# A nanobody against a molybdopterin synthase sulfur carrier subunit

The binder covers a surface made of strand residues, a short helix with charged neighbours, and a C-terminal tail rich in leucine and glycine. The target is the molybdopterin synthase sulfur carrier subunit of an unclassified Spirochaetota bacterium, and the binder is a 122-residue nanobody.

Target sequence: MNDSAAGAAGAGLSVSVRYLSAVREQAGKRRDEVRLPSGSTLAAAAEWIRSNRGIEVPGPALMSTLNGHGWAQLPEGTATVLRDGDEIALFPLLSGG

Starting nanobody: QVQLVESGGGLVQAGGSLRLSCAASGRYFEIDIMGWFRQAPGKERDIVAAIVWINGFPYYADSVKGRFTISRDNAKNTVYLQMNSLKPEDTAVYYCNAEYHLDDSYTPGTSWGQGTQVTVSS

All structures and outcomes here are computed predictions, and none has been measured. Numbering runs sequentially along each chain, without an antibody scheme. Each mutant carries three replacements in the binder and is compared with the baseline, the best design so far.

## 1. Is Phe29→Tyr + Ile33→Tyr + Tyr106→Arg predicted to weaken binding?

Yes, greatly, and no reliable pose emerges. In the baseline, Ile33 in CDR1 rests on target Phe91 and Leu94, where tyrosine may be too large. Arg106 in CDR3 would bring positive charge near target Arg24.

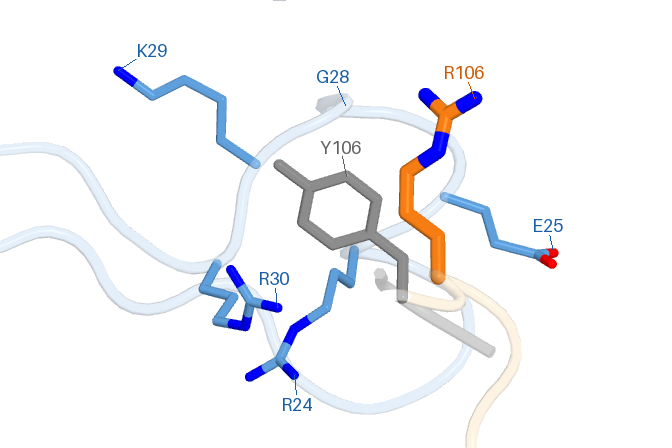
Tyr106→Arg near target Arg24, Glu25 and Gly28, with the old side chain gray, the new one orange and target residues blue. Only one of the repeated predictions is pictured each time, with dashes for its possible hydrogen bonds; the text counts only contacts that most of the models share.

## 2. Does Ile33→Val + Tyr106→Leu + Pro108→Ile come out better, worse or tied?

Worse, by prediction. The shorter Val33 keeps target Leu94 but loses Phe91. Leu106 gives up target Glu25 and a hydrogen bond to the Gly28 backbone, while reaching Lys29. Ile108 adds contacts with target Ser21 and Glu25, but binder Phe29, Glu30 and Ile54 each lose one. The cost cannot be assigned to one replacement.

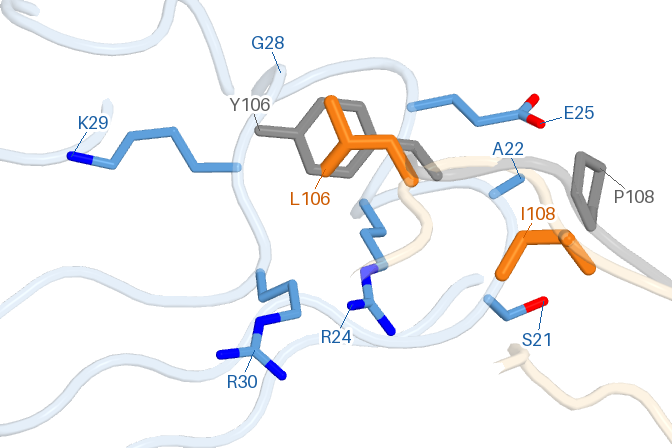
Tyr106→Leu + Pro108→Ile beside target Ser21, Arg24, Glu25 and Lys29.

## 3. Which way, if any, does Ile33→Pro + Ala50→Val + Tyr59→Ile move binding?

Far downward in the model, which cannot place the binder with confidence. All three positions border target Leu94, so reshaping them together may spoil the fit around it.

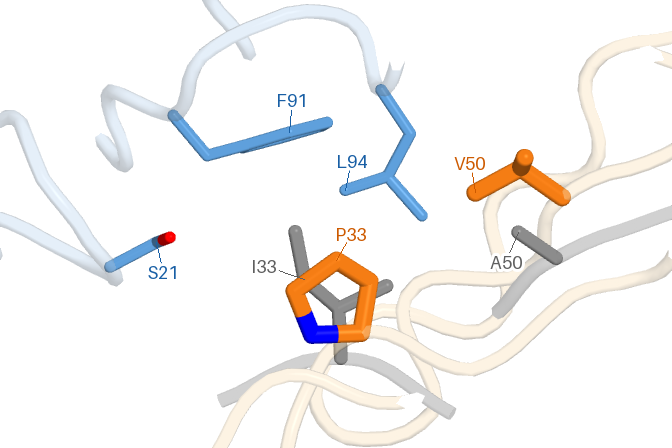
Ile33→Pro + Ala50→Val near target Phe91 and Leu94.

## 4. Is Phe29→Leu + Asp32→Gly + Phe57→Leu expected to bind more weakly?

Yes, much more weakly, with an uncertain pose. Glycine removes the side chain that Asp32 lays against target Leu20 and Ser21. Leucine may not cover what the Phe57 ring spans from CDR2: target Met63, Thr65, Gly70 and Phe91.

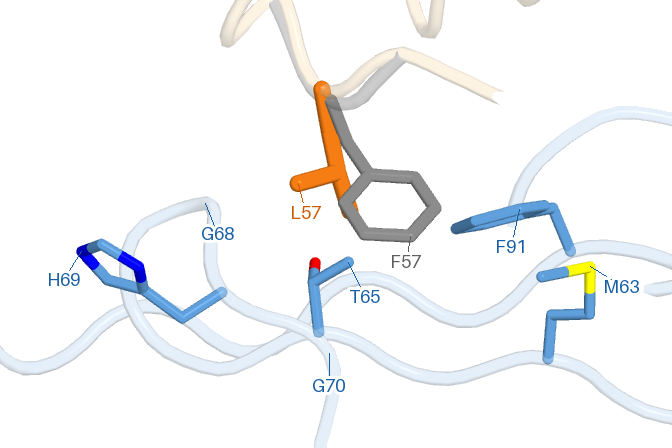
Phe57→Leu, overlaid on the baseline pose, near target Met63, Thr65 and Phe91.

## 5. Is Asn55→Arg + Phe57→Tyr + Tyr106→His better, worse or a tie?

Far worse in the prediction, and no dependable complex forms. Asn55 hydrogen-bonds to target Thr65 and lies against Gly68, a close fit that a long arginine might disrupt. Tyr57 would add a hydroxyl to a largely nonpolar contact.

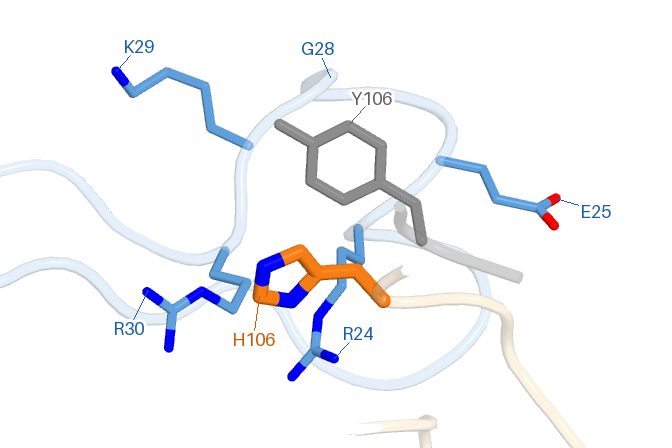
Tyr106→His, overlaid on the baseline pose, near target Arg24, Glu25 and Gly28.

## 6. In what direction, if any, does Phe29→Arg + Asp32→Thr + Asn55→Phe shift binding?

Predicted binding falls sharply, and the docking is unresolved. Phe29 leans on target Arg30, which could repel an arginine. A phenylalanine side chain at 55 cannot hydrogen-bond to target Thr65.

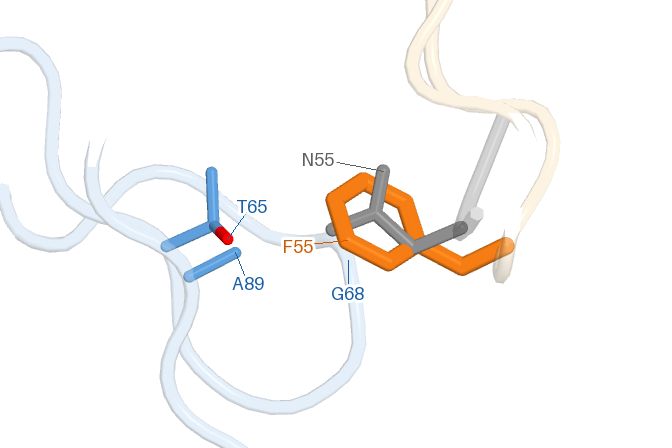
Asn55→Phe near target Thr65, Gly68 and Ala89.

## 7. Does Asp32→Ala + Asn55→Gln + Tyr106→Thr make a weaker binder?

Yes, far weaker as computed, with no trustworthy pose. Alanine drops the Asp32 carboxylate, and threonine offers the target helix less surface than tyrosine. Gln55 keeps an amide, but its extra length may misplace it against target Thr65.

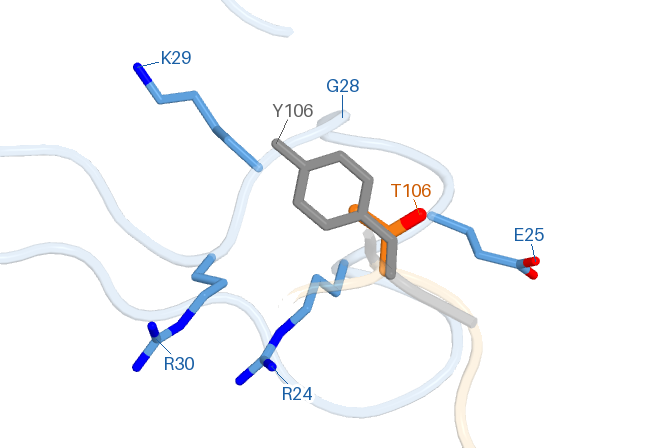
Tyr106→Thr near target Arg24, Glu25 and Gly28.

## 8. Better, worse or tied: where does Ile33→Pro + Asn55→Ser + Tyr59→Ser land?

Much worse, according to a model that settles on no clear arrangement. Ile33 and Tyr59 both cover target Leu94, and smaller residues probably leave it exposed.

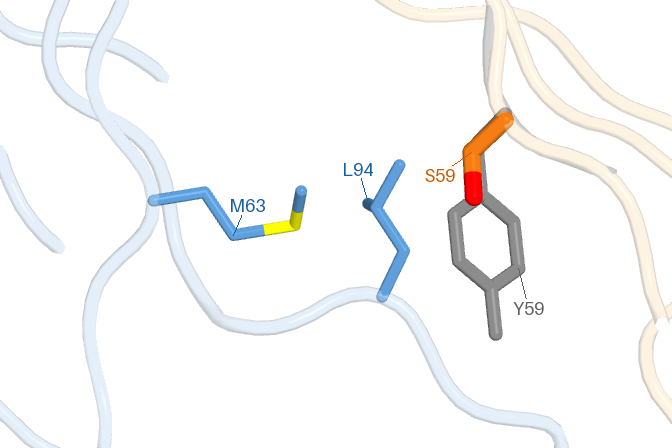
Tyr59→Ser, overlaid on the baseline pose, near target Met63 and Leu94.

## 9. Which way, if any, does Ile33→Tyr + Ile54→Leu + Asn55→Ser take binding?

Steeply downward in the prediction, leaving the pose in doubt. Leucine keeps the size of Ile54, which touches target Arg18 and Leu20. The likelier suspects are bulk at 33 and a serine too short to reach target Thr65.

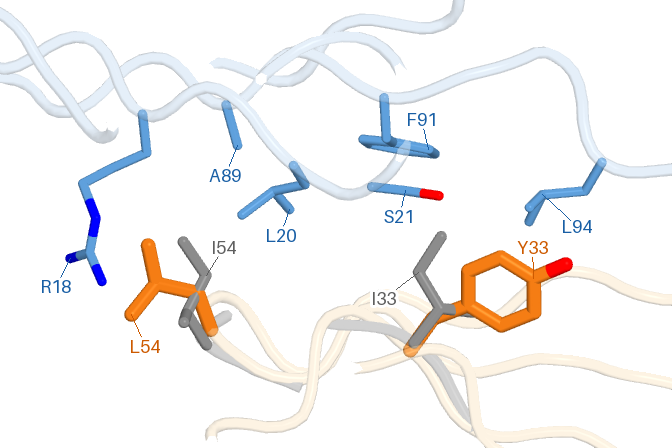
Ile33→Tyr + Ile54→Leu, overlaid on the baseline pose, near target Arg18, Leu20, Phe91 and Leu94.

## 10. Is Asp32→Asn + Val52→Pro + Pro108→Gln modelled as a weaker binder?

Yes, by a wide margin, and its placement is unreliable. Asn32 keeps aspartate's shape without its charge. Val52 sits against target Phe91, and proline there could distort the start of CDR2.

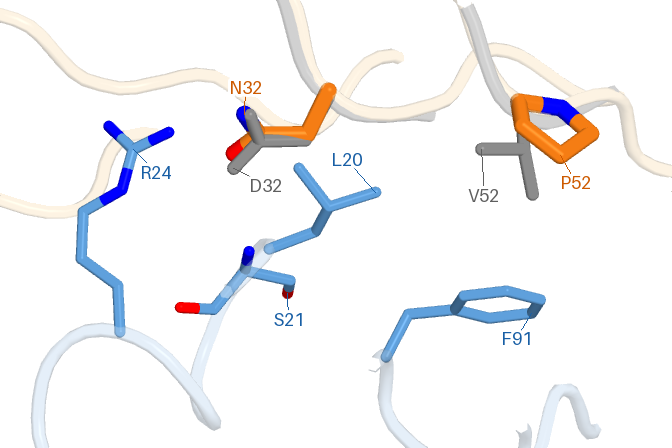
Asp32→Asn + Val52→Pro, overlaid on the baseline pose, near target Leu20, Ser21 and Phe91.

## 11. Does Val52→Asp + Asn55→Ala + Tyr59→Phe rate better, worse or the same?

Far worse in the calculation, which yields no convincing complex. Phe59 retains the ring, but Asp52 would press a charge against target Phe91, and Ala55 lacks the amide that bonds to target Thr65.

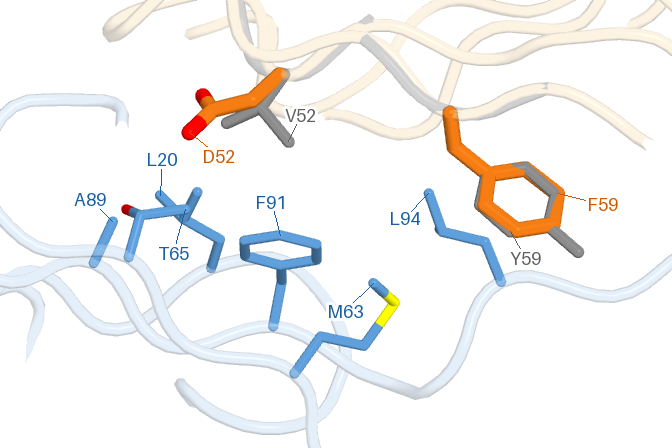
Tyr59→Phe + Val52→Asp, overlaid on the baseline pose, near target Met63, Phe91 and Leu94.

## 12. Where, if anywhere, does Ile33→Tyr + Glu99→Leu + Tyr106→Gln push binding?

A long way down, as predicted, with no secure docking. Leucine cannot replace the hydrogen bond from Glu99 in CDR3 to target Ser21. All three mutants carrying Tyr33 lose their pose, which suggests crowding without proving it.

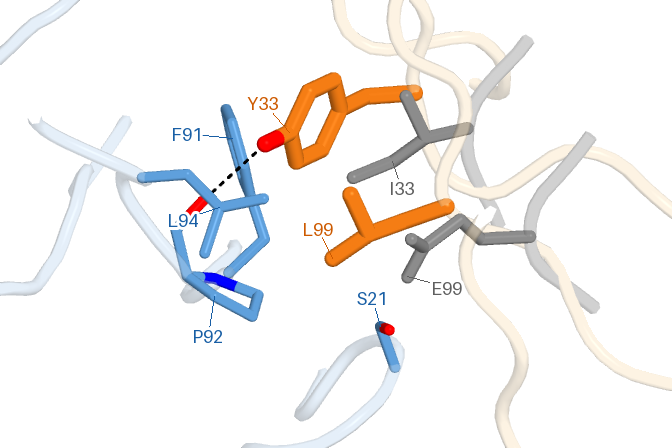
Ile33→Tyr + Glu99→Leu near target Ser21, Phe91 and Leu94.

## 13. Is Ile54→Phe + Glu99→Asp + Tyr106→Leu predicted to weaken binding?

No, to strengthen it greatly, and this mutant becomes the baseline. Phe54 keeps target Arg18 and Leu20 and extends to Glu87 and Ala89, so its flat ring plausibly covers more of the strand surface. The shorter Asp99 still hydrogen-bonds to target Ser21. Leu106 lies on target Arg24, Gly28 and Lys29, as in mutant 2, so it does not guarantee a gain.

Elsewhere, binder Thr107 gains a hydrogen bond to target Glu25, and Asp32 trades packing on target Ser21 for a salt bridge with Arg24. Binder Phe29 leaves target Arg30, and binder Glu30 loses its bridge to Arg18. The three replacements share the credit.

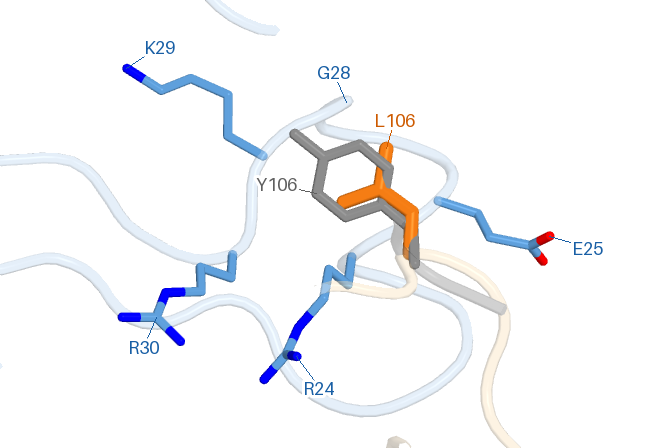
Tyr106→Leu beside target Arg24, Gly28 and Lys29.

## 14. Is Asp32→Ile + Phe54→Trp + Phe57→Gln better, worse or a tie?

Much worse by prediction, with the binding mode unclear. Isoleucine cannot pair with target Arg24, tryptophan may overfill the Phe54 site, and glutamine removes the ring against target Met63 and Phe91.

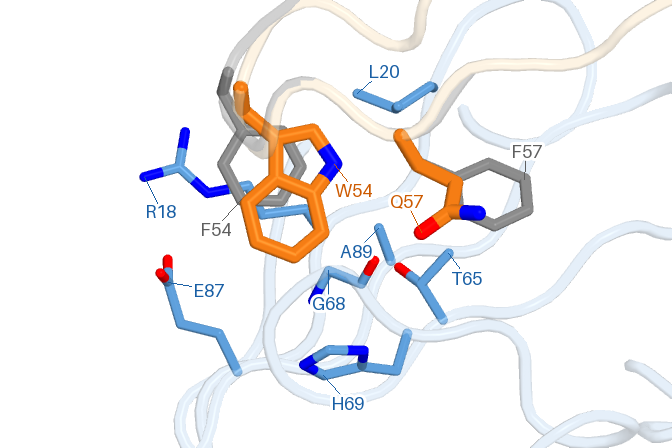
Phe54→Trp + Phe57→Gln, overlaid on the baseline pose, near target Arg18, Leu20, Thr65 and Ala89.

## 15. In what direction, if any, does Asp32→Arg + Asn97→Asp + Pro108→Thr move binding?

Sharply downward in the model, and no credible pose remains. Arg32 would face target Arg24 with a like charge, while Asp97 would put a charge near the nonpolar target Leu94.

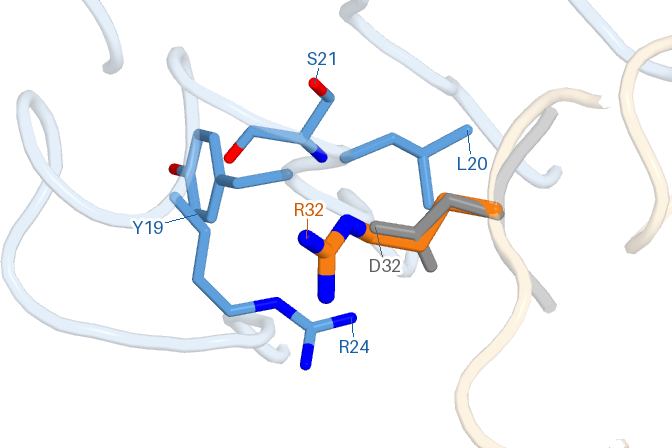
Asp32→Arg, overlaid on the baseline pose, near target Leu20, Ser21 and Arg24.

## 16. Is Asp32→Asn + Val52→Ala + His101→Glu expected to bind more weakly?

Yes, far more weakly, and the complex is poorly defined. Ala52 offers less to target Phe91, and Asn32 cannot form a salt bridge. Glu101 might seem to suit target Arg24, but it removes a histidine that both touches and hydrogen-bonds to that residue.

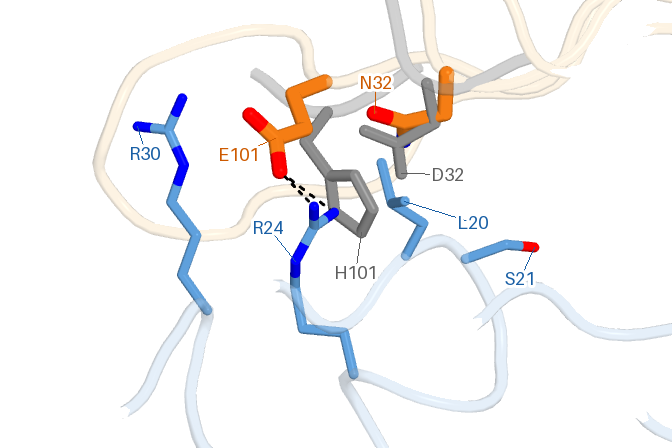
Asp32→Asn + His101→Glu near target Ser21, Arg24 and Arg30.

## 17. Does Asp32→Met + Asn97→Met + Asp104→Asn come out better, worse or tied?

Far worse as computed, although a pose survives. Met32 touches target Leu20 and Ser21 but loses the hydrogen bond to the Ser21 backbone and the salt bridge with Arg24. Met97 finds no lasting partner. Asn104 gains a hydrogen bond to target Arg30, and binder Glu30 pairs with Arg24, apparently without compensating.

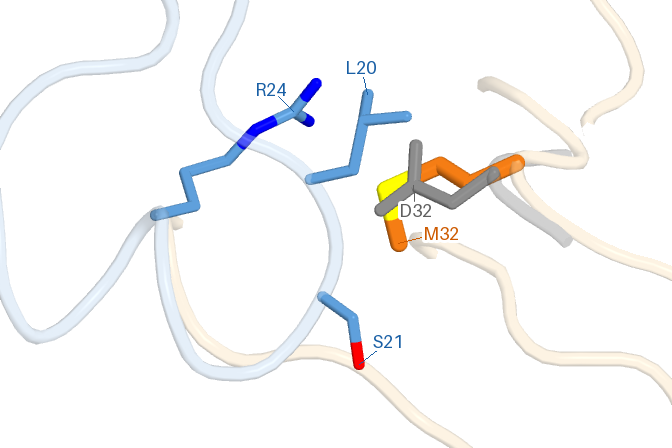
Asp32→Met beside target Leu20, Ser21 and Arg24.

## 18. Which way, if any, does Ala50→Tyr + His101→Tyr + Leu106→Phe shift binding?

Predicted binding drops steeply, and the binder has no assured position. All three side chains grow. Ala50 already touches target Leu94, so tyrosine may clash there, and the other two rings may crowd target Arg24.

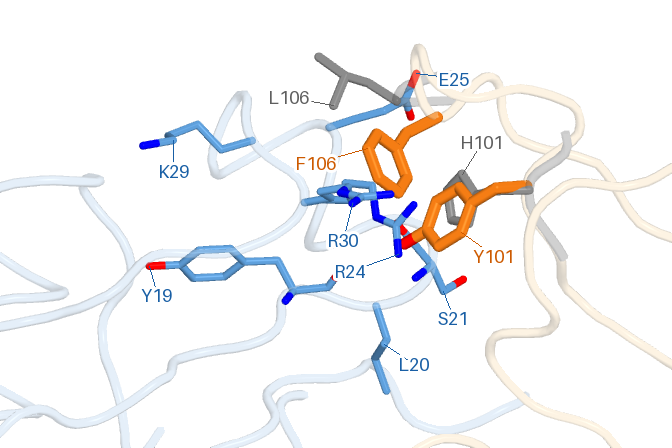
Leu106→Phe + His101→Tyr, overlaid on the baseline pose, near target Arg24, Glu25 and Lys29.

## 19. Does Thr107→Val + Pro108→Ala + Thr110→Ser make a weaker binder?

No, a stronger one by prediction, and it becomes the baseline. Val107 loses the hydrogen bond to target Glu25 and only grazes it. Ala108 keeps target Ser21 but lets go of Ala22 and Glu25, while position 110 has no consistent contact before or after. Binder Glu30 gains a salt bridge with target Arg24, as it does in mutant 17. The contacts do not explain the improvement well, though removing proline may let CDR3 settle differently.

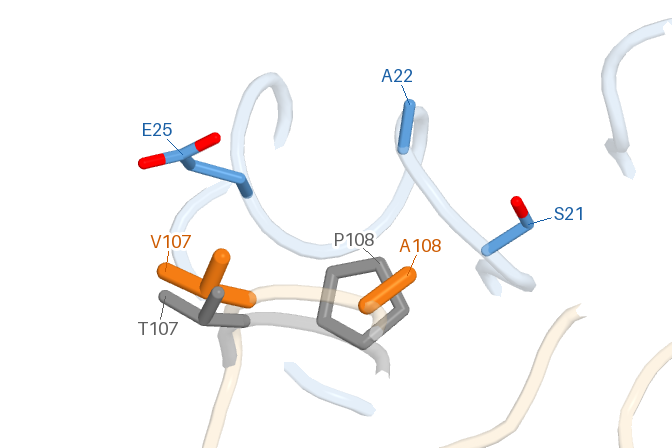
Pro108→Ala + Thr107→Val beside target Ser21, Ala22 and Glu25.

## What does this target want from a binder?

The best design is mutant 19, which carries Ile54→Phe + Glu99→Asp + Tyr106→Leu + Thr107→Val + Pro108→Ala + Thr110→Ser. It is predicted to bind far better than the start, with a confidently modelled interface.

Final nanobody: QVQLVESGGGLVQAGGSLRLSCAASGRYFEIDIMGWFRQAPGKERDIVAAIVWFNGFPYYADSVKGRFTISRDNAKNTVYLQMNSLKPEDTAVYYCNADYHLDDSLVAGSSWGQGTQVTVSS

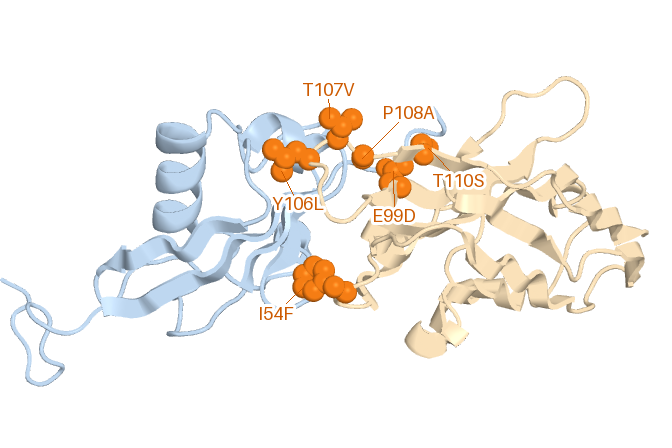
The whole final complex, with the target pale blue, the binder pale orange and side chains that differ from the start as orange spheres.

On the target's strands and tail, the predictions favor closely fitted nonpolar side chains. Binder Ile33 and Val52 meet target Phe91, while Ile33, Ala50 and the framework's Phe37 and Ile47 surround target Leu94. Binder Phe54 and Phe57 spread rings over the strands, with Asn55 between them bonding to target Thr65.

Around the helix, they favor acidic and polar partners. Binder Glu30 and Asp32 pair with target Arg24, and Asp32, Asp99 and His101 hydrogen-bond to target Ser21. Binder Leu106 lies along target Arg24, Gly28 and Lys29, and a small alanine at 108 suffices against Ser21.

They disfavor removing the charge at 32, resizing Ile33, adding bulk at 50, and replacing Val52, Asn55 or Phe57. Every mutant doing so fares worse, but no replacement is tested alone, so each of these preferences remains an inference.